Engineer: The target is a 3-oxoacyl-ACP reductase from Actinomycetes, possibly just one domain of it. Its sequence is: MRTRTPHHYLVNNAGNSAQTPLGSTSVETVDALFAVHFKGVFFLTQALAPVLTDGGAIVNLSSGLARFAGDGWSVYGAMKGAIDVLSRYLAKELGPRGIRVNSVAPGPIATDFGGGTMRDNEQARSHMAAQAALGRVGEPDDIGPLIATMLSDRTHWITGQRVEASGGTLL

The binder is a nanobody, which starts as: QVQLQESGGGLVQAGGSLRLSCAVSGIPFGLYVFYWYRQAPGKQRELVAIIVGDVFRYYADSAKGRFTISRDNTKNTVYLQMDNLKPEDTAVYYCNANIIFWSYWGQGTQVTVSS

Here is the predicted structure of the unmutated complex.
Amino acid sequence: MRTRTPHHYLVNNAGNSAQTPLGSTSVETVDALFAVHFKGVFFLTQALAPVLTDGGAIVNLSSGLARFAGDGWSVYGAMKGAIDVLSRYLAKELGPRGIRVNSVAPGPIATDFGGGTMRDNEQARSHMAAQAALGRVGEPDDIGPLIATMLSDRTHWITGQRVEASGGTLL
Amino acid sequence: QVQLQESGGGLVQAGGSLRLSCAVSGIPFGLYVFYWYRQAPGKQRELVAIIVGDVFRYYADSAKGRFTISRDNTKNTVYLQMDNLKPEDTAVYYCNANIIFWSYWGQGTQVTVSS
Repeated sequence: MRTRTPHHYLVNNAGNSAQTPLGSTSVETVDALFAVHFKGVFFLTQALAPVLTDGGAIVNLSSGLARFAGDGWSVYGAMKGAIDVLSRYLAKELGPRGIRVNSVAPGPIATDFGGGTMRDNEQARSHMAAQAALGRVGEPDDIGPLIATMLSDRTHWITGQRVEASGGTLL
Repeated sequence: QVQLQESGGGLVQAGGSLRLSCAVSGIPFGLYVFYWYRQAPGKQRELVAIIVGDVFRYYADSAKGRFTISRDNTKNTVYLQMDNLKPEDTAVYYCNANIIFWSYWGQGTQVTVSS
């Protein structure tokens, strides 16, 4: 049961993924990625902004794939780049209400993303770990506290920013 | 923590209707995006519909005009209304949600459409 408690913050999470190799990607795959990772974020934010408290915060999930090119991830990376841009625009629009808007861009994380490759495929995980300055792929605990901090008063002067947390992947 | 439980599947004749339910429990604050997928025997799992909050819906081409995704916030339940069912709609239907880095799936509910 959902409560009617006022919302102080919003986290826009991106769930599904799909690879989009040029030459064989369907329109339906692209439409689904656009629907979830851009349209969904925009329209959910539009619907919930009136009930966010003034002085609140929004974090949008971006990706390191908006910065570094991963084979087969063109559309997903493009949508996450669009989220970085959208976050800047929303930060400007909501600034008069004291609402901050930032994007958080995780690097490779051992999760269900990409069919669980970083979690389950030792060779892929070791390859990406070698390309991170901190020498490993991430875990959810590397990102969750960052999101919580970005939503908190500890970051009250940060808005319109993209914060990548990738362990220094592909610098 | 988050649990998704589908129900409402069954056997139906072509042209008929079914309403699937996905009961959501263990919800952390702010879970707004739900998916319906389906998987026919020997086929890859495919997207059917997406709901974002109460305000945005997306449908795969195979579902447009026949299926409607909705939610009831008071019951923490997501629905898939399936009308004008065809034999090619026969599949196990799954609801899915993602919270940040975890993907949650229900157990699936079988829909069988006879000709």

Where does it sit?

Analyst: Across the target's helical surface from Glu28 to Leu48, the loops around Asn13 and Asp112, and a helical patch at Pro140. Numbering is sequential along each chain, with no antibody scheme. Every structure and every change in binding here is computed, and none is measured. Each trial swaps binder residues in the incumbent, the best design so far.

Engineer: Categorise Ile99 to Leu, in CDR3: does it enhance affinity, reduce it or neither?

Analyst: It is predicted to reduce it. Either side chain only grazes the target's Asn13, but the binder's Ser103 loses target Asp112, and its Val55 loses target Phe43. The different branching may disturb the loop. Ile99 stays.

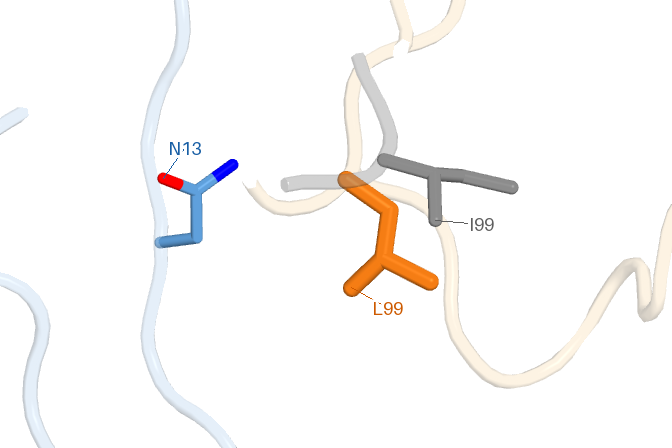
Ile99 to Leu beside target Asn13, with the old side chain gray, the new one orange and target residues blue. Only one of the repeated predictions is pictured each time, with dashes for its possible hydrogen bonds; the discussion ignores those that don't recur across predictions.

Engineer: Does Phe101 to Thr, also in CDR3, reduce binding?

Analyst: Yes, in the prediction. The phenyl ring lies against the target's Pro106, Thr111, Pro140 and Ile143, whereas threonine reaches only Ile109 and Thr111. A small polar side chain probably underfills this largely hydrophobic patch. Phe101 stays.

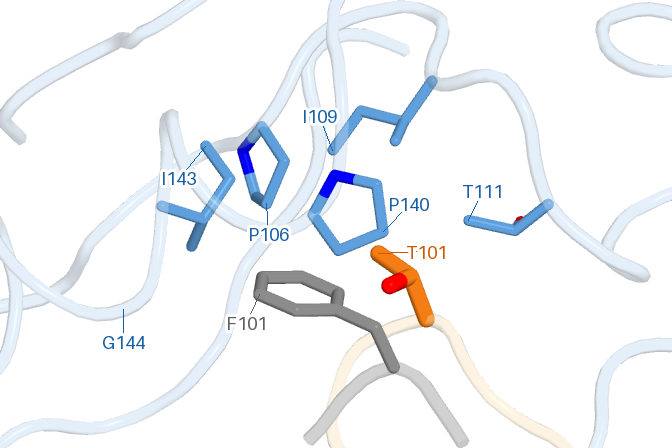
Phe101 to Thr near target Ile109, Thr111, Pro140 and Ile143.

Engineer: How does Asn98 to Ser with Phe101 to Ser stack up against the incumbent?

Analyst: Far behind on predicted binding, with no reliable placement on the target. Originally, Asn98 makes a backbone hydrogen bond to target Asn13 and touches Gly15. Losing the ring at 101 probably hurts again, but the two effects can't be separated. Neither swap is kept.

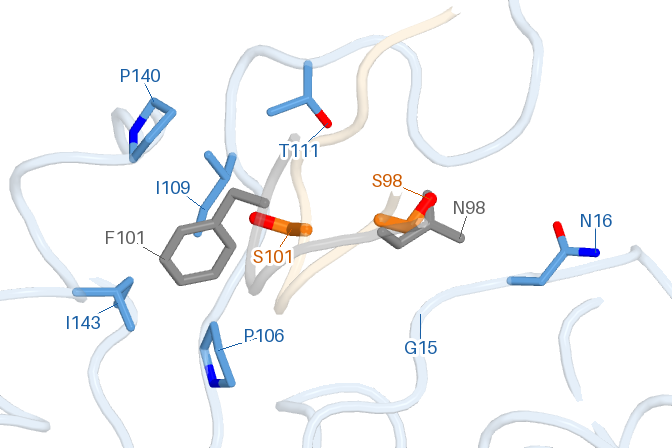
Asn98 to Ser and Phe101 to Ser near target Gly15, Asn16 and Pro140.

Engineer: Is it correct that Phe29 to Ser, in CDR1, with Asn98 to Trp outperforms the incumbent?

Analyst: Correct; it is predicted to bind better. Position 29 hardly meets the target either way. Trp98 keeps the backbone bond to target Asn13, and its broad ring extends the contact from Gly15 to Asn16 and Asp112. The binder's Leu31 also settles against target Leu44 and Leu48. Either swap could be responsible, and both carry forward in the new incumbent.

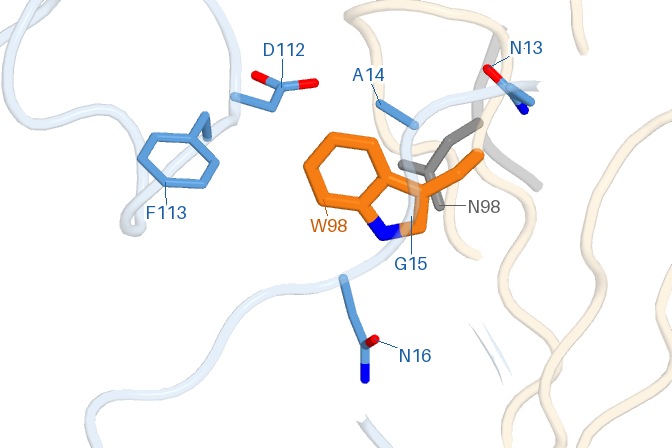
Asn98 to Trp beside target Asn13, Gly15, Asn16 and Asp112.

Engineer: Which category fits Val52 to Arg with Gly53 to Val, in CDR2?

Analyst: Strongly affinity-reducing, as modelled. Arg52 retains valine's contacts with target Gly40 and Leu44 and adds a hydrogen bond to the Asn13 backbone, while Val53 presses on Leu44, which glycine only brushes. But the binder's Trp98 loses its own bond to Asn13. Extra bulk and a partly buried charge may outweigh the new contacts, so both swaps are dropped.

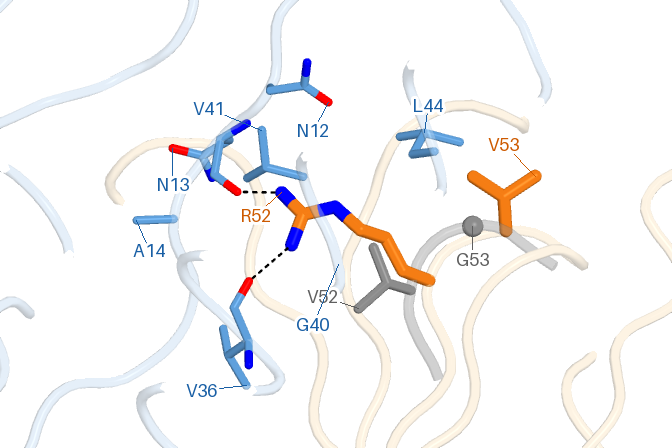
Val52 to Arg and Gly53 to Val near target Asn13, Gly40 and Leu44.

Engineer: Does Tyr58 to Arg, in CDR2, weaken binding?

Analyst: Yes, it is predicted to weaken it greatly, and no dependable pose emerges. Tyrosine rests on the target's Asp31, Ala32 and Ala35. Arginine might seem a natural partner for the aspartate, but a flat ring probably covers those small alanines better than a flexible, charged chain. Tyr58 stays.

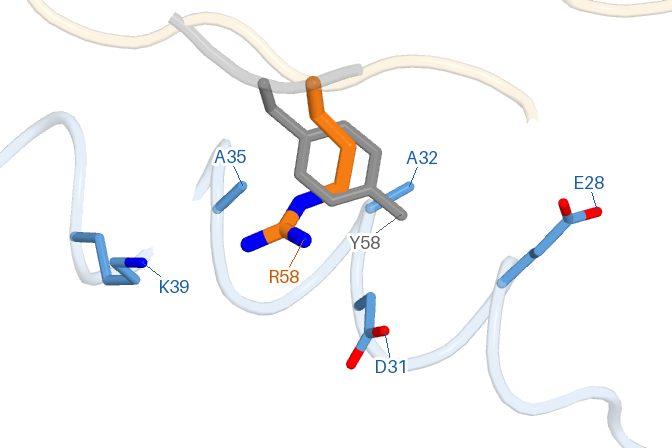
Tyr58 to Arg near target Asp31, Ala32 and Ala35.

Engineer: How does Phe56 to Tyr, in CDR2, with Trp98 back to Asn compare?

Analyst: Roughly level in predicted binding. Tyr56 keeps phenylalanine's contacts with target Ala35, Lys39 and Phe43, though not Gly40. Asn98 gives up tryptophan's spread over the target loops, instead touching Asn12 and hydrogen-bonding to Asn13. The pose shifts, trading bonds to target Asn16 for one to Asn12. So tryptophan isn't indispensable in this combination, but the incumbent stands.

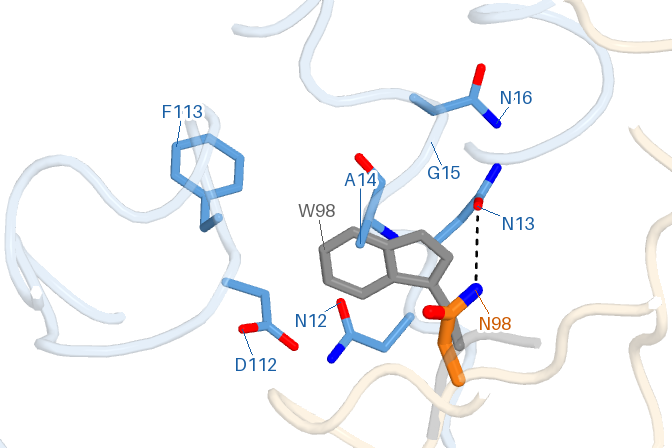
Trp98 to Asn beside target Asn12, Asn13 and Asn16.

Engineer: Would it be correct to say Val33 to Pro, in CDR1, beats the incumbent?

Analyst: No; predicted binding is on par. Valine lightly touches target Asn13 and Val36, while proline sits more firmly on Asn13. Both are compact and nonpolar, which may explain the tolerance. Val33 is retained.

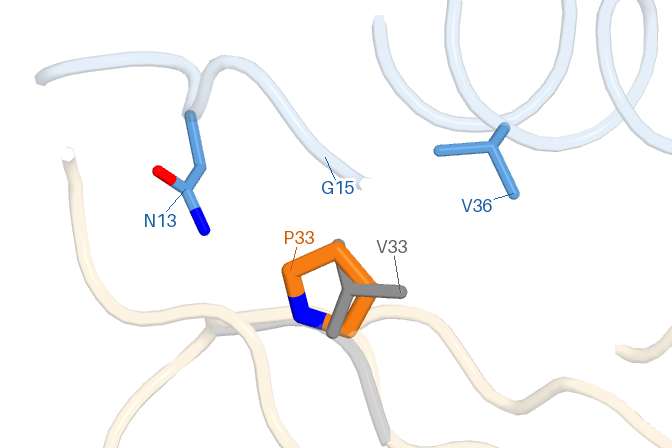
Val33 to Pro near target Asn13 and Val36.

Engineer: How would you categorise Ser103 to Asp, in CDR3?

Analyst: Affinity-reducing, by prediction. The contact and backbone hydrogen bond with target Asp112 survive, but the swap puts a negative charge beside another, and repulsion is a plausible cost. The binder's Trp98 also loses its bond to target Asn13. Ser103 stays.

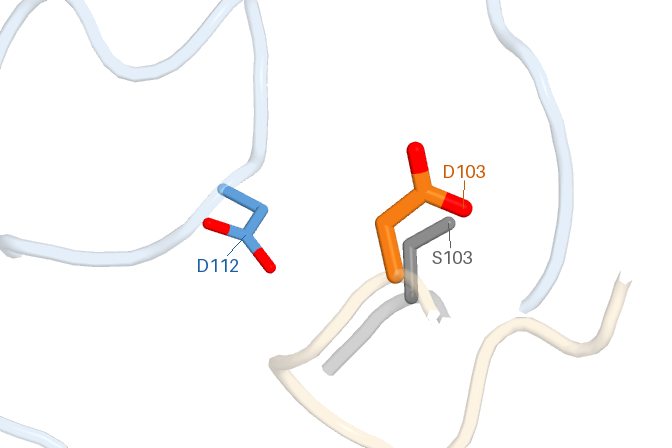
Ser103 to Asp beside target Asp112.

Engineer: Does Leu31 to Tyr, in CDR1, reduce binding?

Analyst: No, it is predicted to increase it. Tyrosine preserves leucine's packing against target Leu44 and Leu48, and also reaches His7, resting against it and forming a hydrogen bond. A ring with a polar tip seems well suited to this border between hydrophobic and polar surface. Tyr31 joins the incumbent.

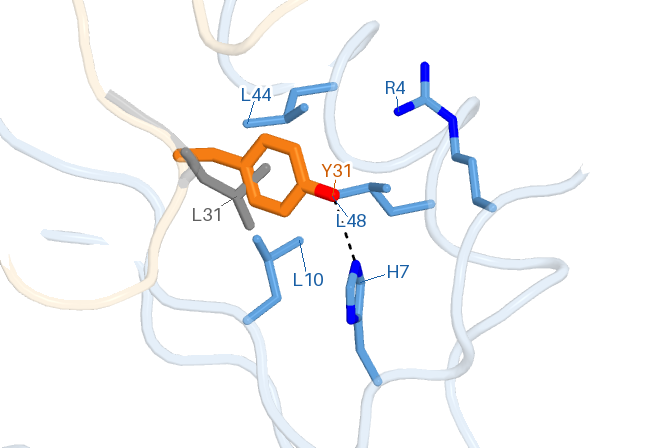
Leu31 to Tyr among target His7, Leu44 and Leu48.

Engineer: Where does Phe56 to Trp with Ile100 to Pro, in CDR3, stand against that incumbent?

Analyst: Far behind, as computed. Trp56 still covers target Lys39, Gly40 and Phe43, and trades packing against Ala35 for a hydrogen bond to its backbone. Pro100 loses isoleucine's backbone bond to target Asn13. Proline has no amide hydrogen and stiffens the loop, so it is a reasonable suspect, though the larger ring may contribute. Both are dropped.

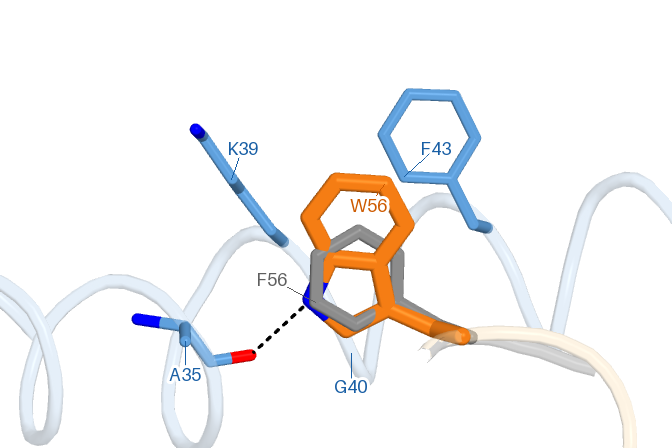
Phe56 to Trp beside target Ala35, Lys39, Gly40 and Phe43.

Engineer: Is it correct that Trp98 to Lys with Phe101 to Thr does better than the incumbent?

Analyst: No; it is predicted to underperform by a wide margin. Lys98 keeps target Gly15 but lets go of Asn16 and Asp112. Thr101 merely skims the patch that phenylalanine fills and loses a backbone bond to target Asp112. That fits threonine's earlier showing, though lysine's share is unknown. Both rings stay.

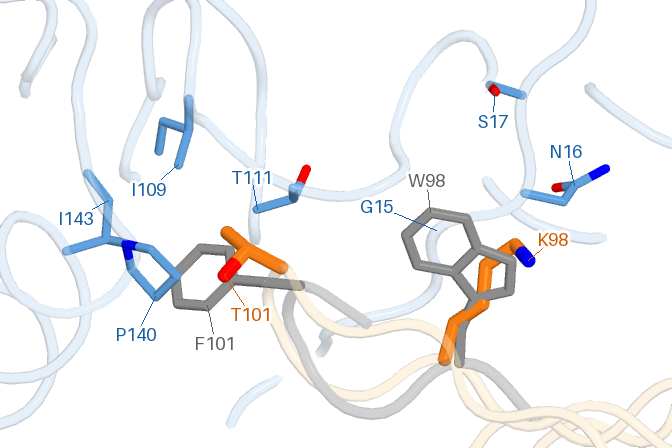
Trp98 to Lys and Phe101 to Thr near target Gly15, Thr111 and Pro140.

Engineer: Categorise Tyr35 to Ser, in CDR1, with Ile50 to Leu, in CDR2.

Analyst: Sharply affinity-reducing in the prediction. Tyr35 lies against target Asn16 and Val36 and hydrogen-bonds to the Asn16 backbone, while serine makes no lasting contact. Leu50 touches target Val36 just as isoleucine does. The missing ring looks the likelier cause, but neither swap is seen alone, and neither is kept.

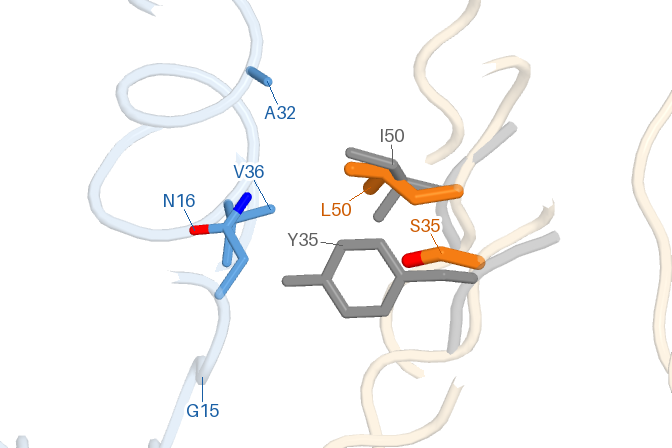
Tyr35 to Ser and Ile50 to Leu near target Asn16 and Val36.

Engineer: Does Asp54 to Pro, in CDR2, lower binding?

Analyst: Yes, modelled binding falls. Aspartate forms a salt bridge with target Arg4; uncharged proline can't, and only brushes Leu44 and Ala47. The binder's Tyr31 also parts from target His7. Both the lost charge pair and a more constrained backbone could matter. Asp54 stays.

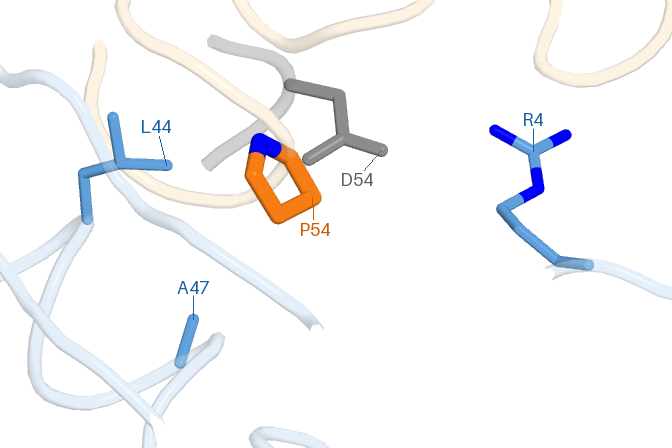
Asp54 to Pro near target Arg4, Leu44 and Ala47.

Engineer: How does Tyr35 to Gln with Val55 to Ile, in CDR2, stack up?

Analyst: Far behind the incumbent in predicted binding. Gln35 hydrogen-bonds to target Asn16 but lacks tyrosine's packing there and on Val36. Ile55 keeps valine's contacts with target Phe43 and Ala47, but not Leu44, and the binder's Tyr31 again leaves target His7. A hydrogen bond alone may not replace the ring at 35, although the pairing leaves that uncertain. Both are dropped.

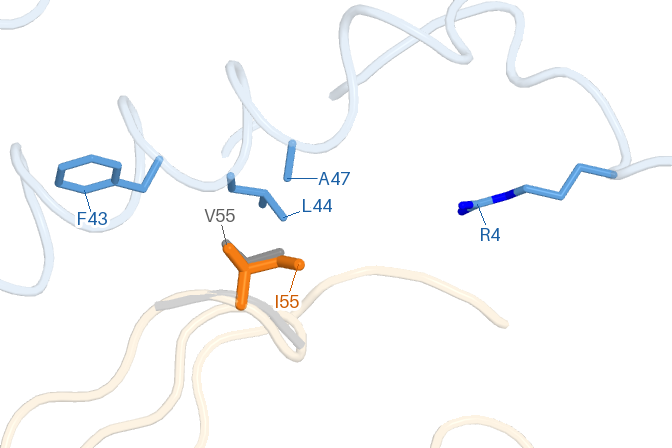
Val55 to Ile beside target Phe43, Leu44 and Ala47.

Engineer: Is it correct to say Phe56 to Asn with Tyr58 to Leu outperforms the incumbent?

Analyst: No; it is predicted to do much worse, with no trustworthy pose. The original rings together cover the target helix from Asp31 to Phe43. Smaller side chains, one of them polar, probably can't span that surface. The incumbent is unchanged.

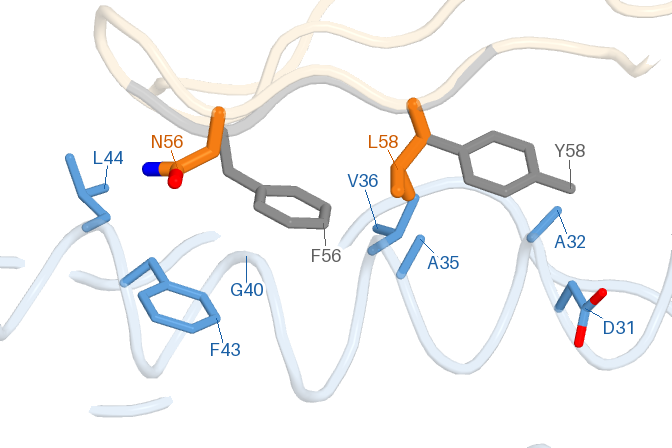
Phe56 to Asn and Tyr58 to Leu, laid onto the earlier design's pose near target Asp31, Ala35 and Phe43.

Engineer: What category does Ile50 to Gln with Val55 to Leu fall into?

Analyst: Strongly affinity-reducing, as computed, and its position on the target is unresolved. Glutamine brings a polar amide where isoleucine meets target Val36, and leucine changes the shape facing Phe43, Leu44 and Ala47. Either could spoil the fit, but there are no reliable contacts to tell which. Neither is kept.

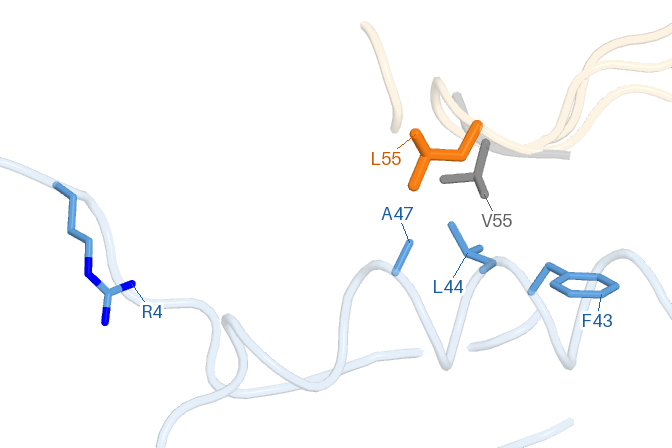
Val55 to Leu near target Phe43, Leu44 and Ala47.

Engineer: Which design comes out best overall?

Analyst: The one carrying Phe29 to Ser, Leu31 to Tyr and Asn98 to Trp. It is predicted to bind far better than the start, with a confidently modelled interface. Its sequence is: QVQLQESGGGLVQAGGSLRLSCAVSGIPSGYYVFYWYRQAPGKQRELVAIIVGDVFRYYADSAKGRFTISRDNTKNTVYLQMDNLKPEDTAVYYCNAWIIFWSYWGQGTQVTVSS

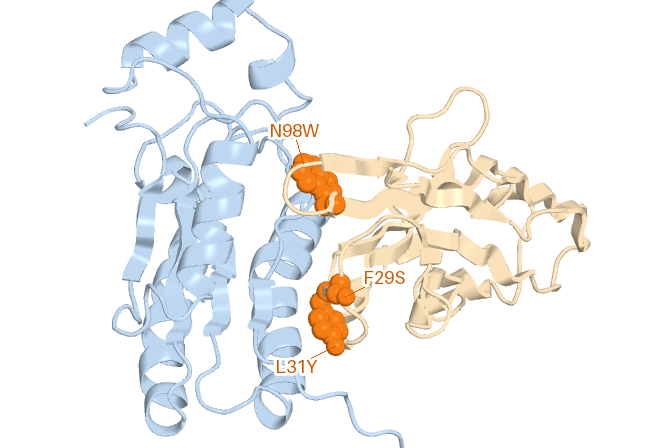
The final complex, with the target pale blue, the binder pale orange and side chains that differ from the start as orange spheres.

Engineer: So what does this target want from a binder?

Analyst: The predictions favor aromatic rings over its helices and loops. Single swaps support the binder's Tyr31 against target His7, Leu44 and Leu48, Tyr58 over Ala32 and Ala35, and Phe101 in the patch by Pro140 and Ile143. They also support an acidic residue at binder position 54 facing target Arg4, neutral Ser103 beside target Asp112, and isoleucine at binder position 99.

Paired swaps suggest, less firmly, keeping the binder's Tyr35 on target Asn16 and Val36, phenylalanine or perhaps tyrosine at 56, and branched hydrophobic residues at 50, 52 and 55. Trp98 fits well in the models, though asparagine can serve in a shifted pose.

The predictions disfavor replacing the rings at binder positions 35, 56, 58 and 101 with nonaromatic side chains, crowding 52 and 53, placing an acid beside target Asp112, and introducing proline where it removes a salt bridge or backbone hydrogen bond.